# A nanobody against a helical face of the AP-2 mu 1 subunit

How can a binder cover exposed hydrocarbon while satisfying the charges beside it? That is the problem on this helical face of adaptor related protein complex 2 subunit mu 1, where aliphatic and aromatic side chains lie among lysine and acidic residues.

Target sequence: MIGGLFIYNHKGEVLISRVYRDDIGRNAVDAFRVNVIHARQQVRSPVTNIARTSFFHVKRSNIWLAAVTKQNVNAAMVFEFLYKMCDVMAAYFGKISEENIKNNFVLIYELLDGEAGGLARQRA

Starting nanobody: EVQLVESGGGLVQPGGSLRLSCAASGFTSDIYITAWFRQAPGKEREGVSGIFPIINRTYYADSVKGRFTISSDNAKNTVYLQMNSLRPEDTAVYYCARIEKKIREKLTVDAYDYWGKGTLVTVSS

Structure prediction before any mutation:
Amino acid sequence: MIGGLFIYNHKGEVLISRVYRDDIGRNAVDAFRVNVIHARQQVRSPVTNIARTSFFHVKRSNIWLAAVTKQNVNAAMVFEFLYKMCDVMAAYFGKISEENIKNNFVLIYELLDGEAGGLARQRA
Amino acid sequence: EVQLVESGGGLVQPGGSLRLSCAASGFTSDIYITAWFRQAPGKEREGVSGIFPIINRTYYADSVKGRFTISSDNAKNTVYLQMNSLRPEDTAVYYCARIEKKIREKLTVDAYDYWGKGTLVTVSS
């Protein structure tokens, strides 16, 4: 089960924050920003483990999507969810950009909390 | 090959009800809107109702809100339009349509890529 999902801009500021489990806190959000977004060397792996926390990420343009968990999960299912998120956003408003995300918060939270998205998160 | 097939049209008295069905086949994407449009004689085709199943979001033209209900049965790849409290001005050919790109245009005719052949609804005494 995914503990949370975060969307960051290019500066590492959080645009979307959805926490599903209470074991995911501010430390996880900050850890991804420092260790992936602001890494001295470009992180090439889509999976990052920091302090017993796993981060699964995709990048589209200058936007980062990260699924975060402290539990064992099926990585393929997590990426399927992240890709589906990207595909729906792109179909709905085109370019995945900070401006488009800010203008469509209602759609994005509906997707994160929707039954289809919920099933993917639970089964991961 | 993709196909949309409407059914359920017919003759009904004012105040009556009809249920339209749109069966989809051959489509592979689950990111789409299915919508109903209608065209009355001498008028332009207009949007009636739409559904975006992946987030279970529905859309209605103001003229049908409270009277029409759209729903989907994803297992059967079928979208339904329940039409209640029908009026003579609801008389039209009803078309099922589907869009898989630029889905921001929920009820705009020009945005839809795939169309059924239509089913006639006549509301008359």

Structures here are computed, and every verdict on binding comes from a predicted rating of the interface, not a measurement. Numbering runs sequentially along each chain, without an antibody scheme. Each trial mutates the parent, the best nanobody so far.

## CDR1 and CDR3 at the helix

Problem: Ile31 in CDR1 rests against target Lys84, Asp87 and Val88. Ile103 in CDR3 touches target Ala91 and Tyr92, with a backbone hydrogen bond to Ala91. What follows from mutating isoleucine 31 to tyrosine and isoleucine 103 to methionine?

Solution: Predicted affinity is far lower, and no reliable complex emerges. Neither mutation can be blamed individually.

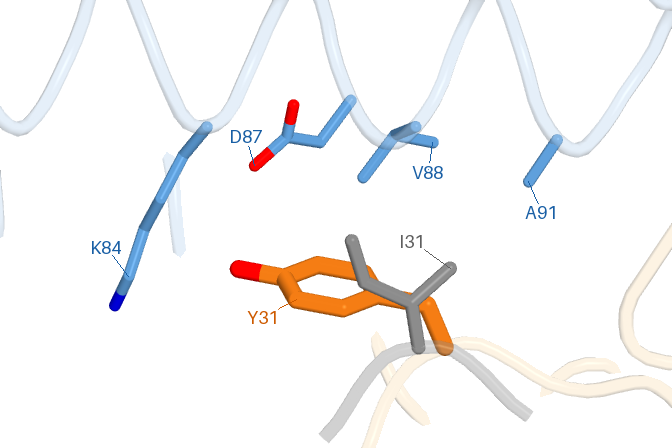
Isoleucine 31 to tyrosine near target Lys84, Asp87, Val88 and Ala91, with the old side chain gray, the new one orange and target residues blue. Here and below, any dashes link polar atoms that lie close in one sampled model; the description keeps to bonds found in a majority of the models.

Problem: What about isoleucine 31 to phenylalanine alone, against the same three target residues?

Solution: This scores far below the parent, with no dependable placement. A broad ring may not fit where a compact, branched side chain does.

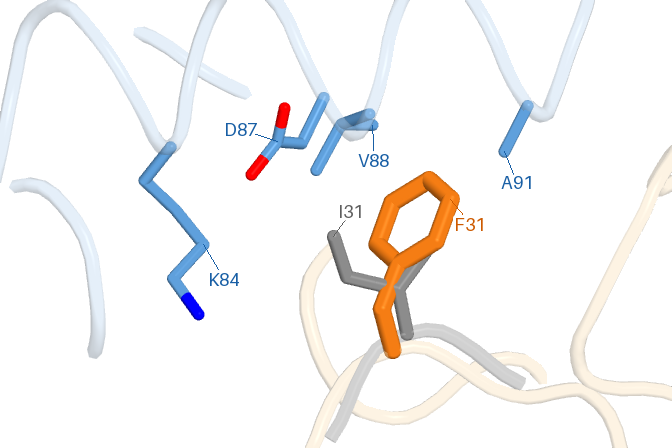
Isoleucine 31 to phenylalanine, laid onto the parent's pose near target Lys84, Asp87, Val88 and Ala91.

## The CDR2 loop

Problem: Ile54 lies against target Lys84, while Asn56 has no lasting partner. How do isoleucine 54 to leucine and asparagine 56 to glycine fare together?

Solution: The pair is predicted to bind more tightly and becomes the parent. Leu54 only grazes target Lys84, Val88 and Ala116, and Gly56 makes no consistent contact, so contacts explain little. Glycine might ease the loop's turn, but its effect is not isolated.

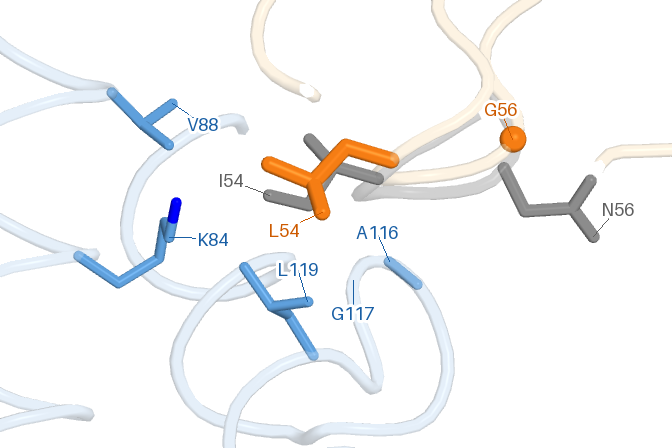
Isoleucine 54 to leucine and asparagine 56 to glycine, near target Lys84, Val88, Ala116, Gly117 and Leu119.

Problem: Ile55 meets target Leu111. What does isoleucine 55 to proline do?

Solution: The mutation is computed to be strongly unfavorable, leaving the binding geometry uncertain. Proline restricts the backbone and reaches less far, which could disturb both loop and packing.

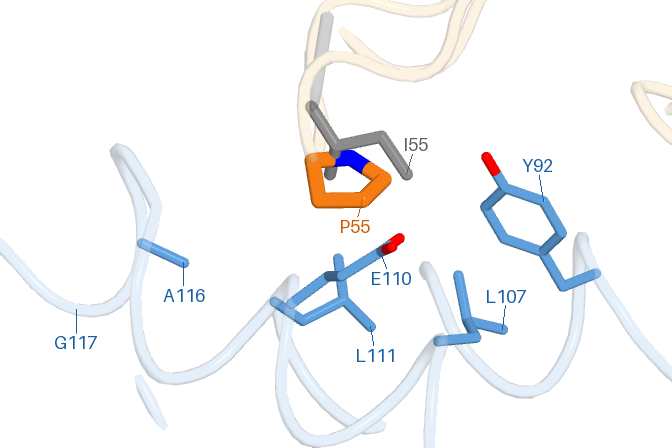
Isoleucine 55 to proline, near target Tyr92, Leu107, Glu110, Leu111 and Ala116.

Problem: Gly56 has no regular target contact. What happens with glycine 56 to arginine?

Solution: Predicted affinity is essentially unchanged, and Gly56 stays. Arg56 lies against target Glu115 and forms a salt bridge with it, while Leu54 settles against target Lys84. An exposed ion pair may only repay the cost of shedding water and ordering a long side chain.

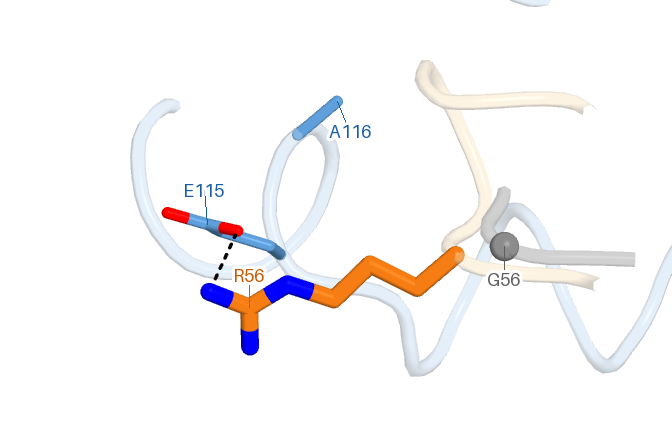
Glycine 56 to arginine, beside target Glu115 and Ala116.

## CDR1 around target Lys84

Problem: Ile31 still spans target Lys84, Asp87 and Val88. How does isoleucine 31 to alanine compare?

Solution: It is a far poorer predicted binder, without a trustworthy pose. A methyl group probably leaves too much of the patch uncovered.

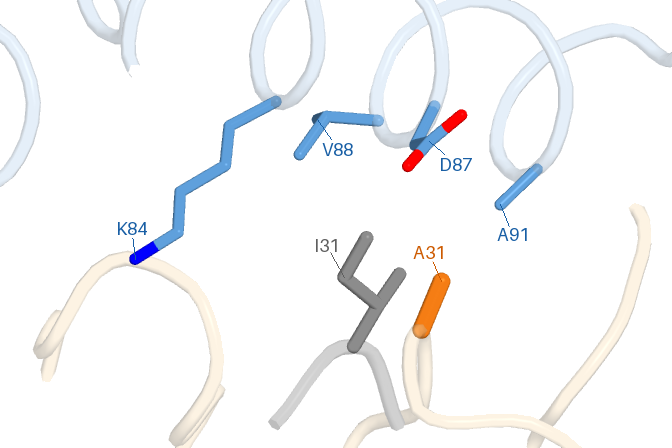
Isoleucine 31 to alanine, near target Lys84, Asp87, Val88 and Ala91.

Problem: Asp30 forms a salt bridge with target Lys84. What is the effect of aspartate 30 to serine?

Solution: Predicted affinity is much lower, and the model cannot place the nanobody with confidence. Serine is polar but neutral and shorter, so this charge pair likely helps anchor CDR1.

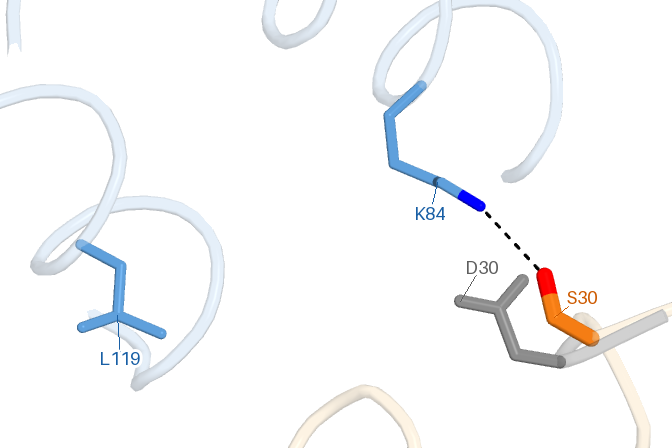
Aspartate 30 to serine, near target Lys84 and Leu119.

Problem: And isoleucine 31 to proline, on the patch formed by target Lys84, Asp87 and Val88?

Solution: The variant scores far below the parent and finds no convincing orientation. Proline is nonpolar too, but its ring presumably supplies the wrong shape and constrains the loop.

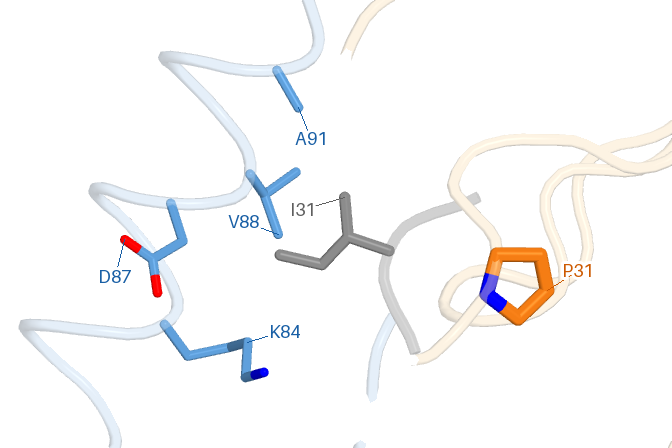
Isoleucine 31 to proline, laid onto the parent's pose near target Lys84, Asp87, Val88 and Ala91.

## Across the three loops

Problem: Leu54 brushes target Lys84, Val88 and Ala116, and Ile55 contacts target Leu111. What comes of leucine 54 to aspartate with isoleucine 55 to asparagine?

Solution: The combination is computed to be highly unfavorable, and its pose is unresolved. Two polar groups may be costly beside this hydrocarbon, though their separate shares are unknown.

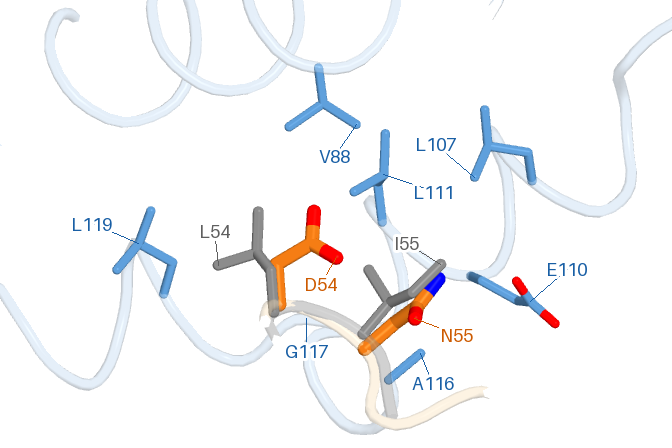
Leucine 54 to aspartate and isoleucine 55 to asparagine, laid onto the parent's pose near target Val88, Leu107, Glu110, Leu111 and Ala116.

Problem: How does isoleucine 31 to leucine, its isomer, fare against target Lys84, Asp87 and Val88?

Solution: It is predicted to bind more weakly. Leu31 keeps target Asp87 and Val88 but misses Lys84, and the backbone hydrogen bond from binder Lys102 to target Ala91 disappears. Taken with the other substitutions here, this suggests that both size and branching matter.

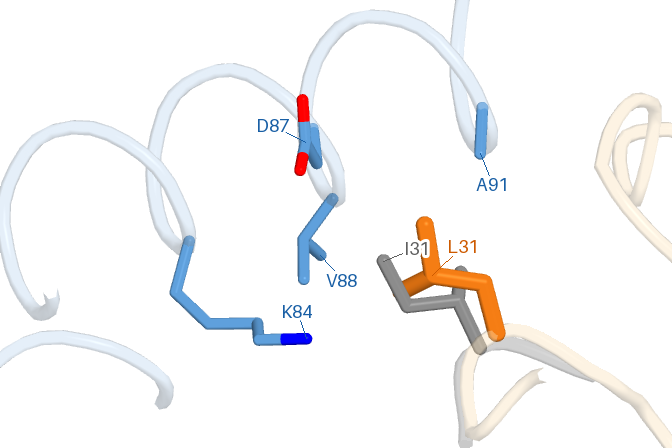
Isoleucine 31 to leucine, near target Lys84, Asp87, Val88 and Ala91.

Problem: Lys102 in CDR3 makes that backbone hydrogen bond with target Ala91. What does lysine 102 to leucine bring?

Solution: Predicted affinity is far lower, with no credible docking. Leucine has the same backbone groups, so the known contact does not explain the loss.

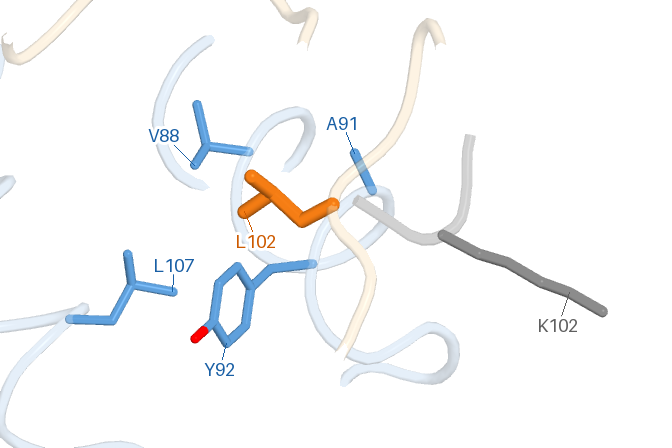
Lysine 102 to leucine, laid onto the parent's pose near target Val88, Ala91, Tyr92 and Leu107.

Problem: Leu54 skims target Lys84, Val88 and Ala116. Arg57 hydrogen-bonds to target Tyr92 and forms a salt bridge with target Glu110. What of leucine 54 to methionine with arginine 57 to tyrosine?

Solution: This is a much poorer predicted binder whose placement remains doubtful. Tyrosine cannot replace arginine's charge, a plausible cause, but methionine may also contribute.

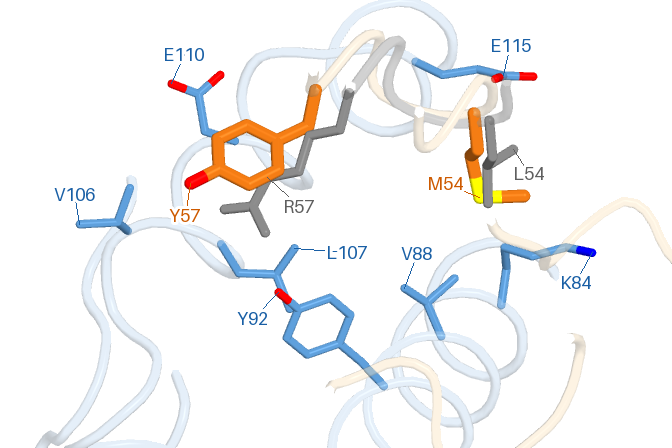
Leucine 54 to methionine and arginine 57 to tyrosine, near target Lys84, Val88, Tyr92, Leu107 and Glu110.

Problem: Ile55 sits against target Leu111. Where does isoleucine 55 to phenylalanine lead?

Solution: It scores below the parent. Phe55 reaches target Val88 as well as Leu111, but the nanobody shifts. Binder Phe52 gains packing and Glu105 a hydrogen bond, both with target Tyr92. Meanwhile binder Ile103 loses packing with target Ala91, and binder Arg104 with target Tyr92. The ring seems to gain local contact at CDR3's expense.

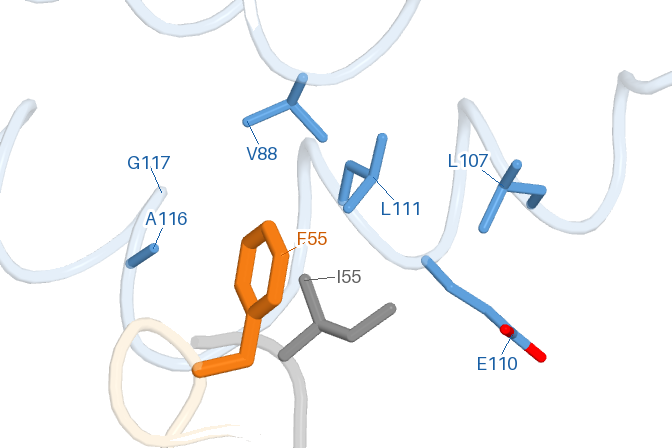
Isoleucine 55 to phenylalanine, near target Val88, Leu107, Glu110, Leu111 and Ala116.

Problem: Ile103 covers target Ala91 and Tyr92 and hydrogen-bonds to the Ala91 backbone. What results from isoleucine 103 to leucine?

Solution: Predicted affinity is far higher, and this becomes the parent. Leu103 preserves those contacts, while neighboring Arg104 gains a backbone hydrogen bond with target Tyr92. Moving the branch one carbon outward may let the two backbones align more closely.

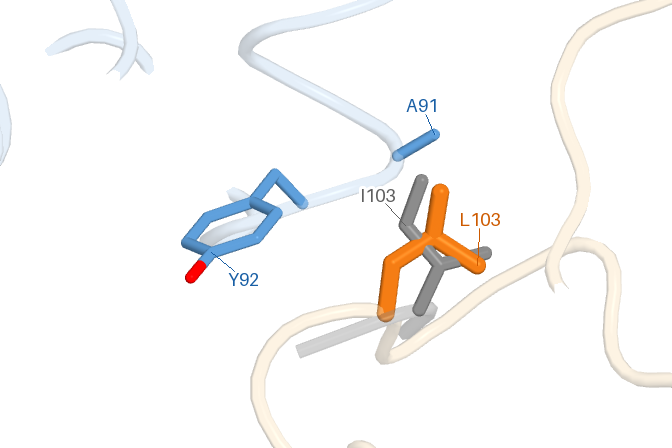
Isoleucine 103 to leucine, beside target Ala91 and Tyr92.

Problem: In this parent, Leu54 leans on target Ala116. How does leucine 54 to aspartate fare alone?

Solution: The mutation is computed to be unfavorable, so Leu54 stays. Asp54 trades the Ala116 contact for a salt bridge with target Lys84. That lysine already pairs with binder Asp30, so a second acid may not repay the lost packing and the cost of desolvation.

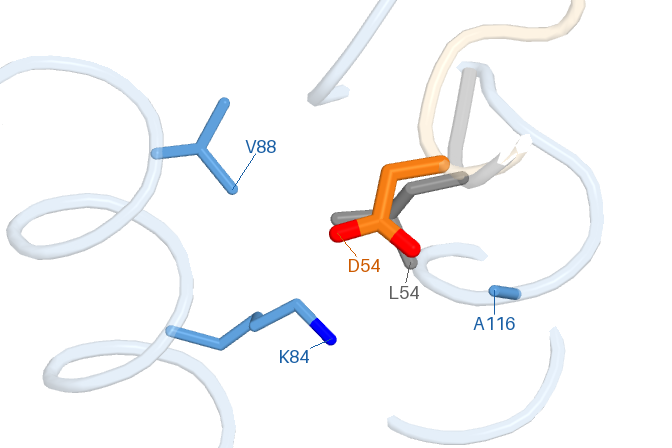
Leucine 54 to aspartate, near target Lys84, Val88 and Ala116.

## The whole interface

The best design carries isoleucine 54 to leucine, asparagine 56 to glycine and isoleucine 103 to leucine. It is a far better predicted binder than the start, although its modelled interface is only moderately confident.

Final nanobody: EVQLVESGGGLVQPGGSLRLSCAASGFTSDIYITAWFRQAPGKEREGVSGIFPLIGRTYYADSVKGRFTISSDNAKNTVYLQMNSLRPEDTAVYYCARIEKKLREKLTVDAYDYWGKGTLVTVSS

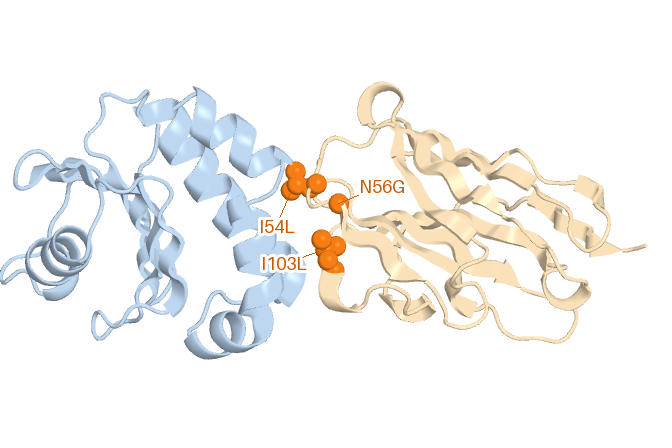
The final complex, with the target pale blue, the binder pale orange and side chains differing from the start as orange spheres.

What does this target want? In CDR1, the predictions favor an acid at position 30 facing target Lys84, and isoleucine at 31 against target Asp87 and Val88. In CDR3, they favor Lys102 and Leu103 with backbone hydrogen bonds to target Ala91, and Leu103 packed against target Ala91 and Tyr92. Binder Arg104 bonds to the target's Tyr92 backbone and touches its Tyr92 and Phe93.

In CDR2, they favor aliphatic side chains at 54 and 55, although Ile55 shows no steady contact in the final model. Position 56 accepts glycine or arginine. Binder Phe52 covers target Val88, and binder Arg57 engages target Tyr92, Leu107 and Glu110, though neither is tested alone.

The predictions disfavor aromatic rings or proline at binder positions 31 and 55, alanine or leucine at 31, serine at 30, aspartate at 54 and leucine at 102. They favor close shape matching and paired backbones, while neither added salt bridge raises predicted affinity.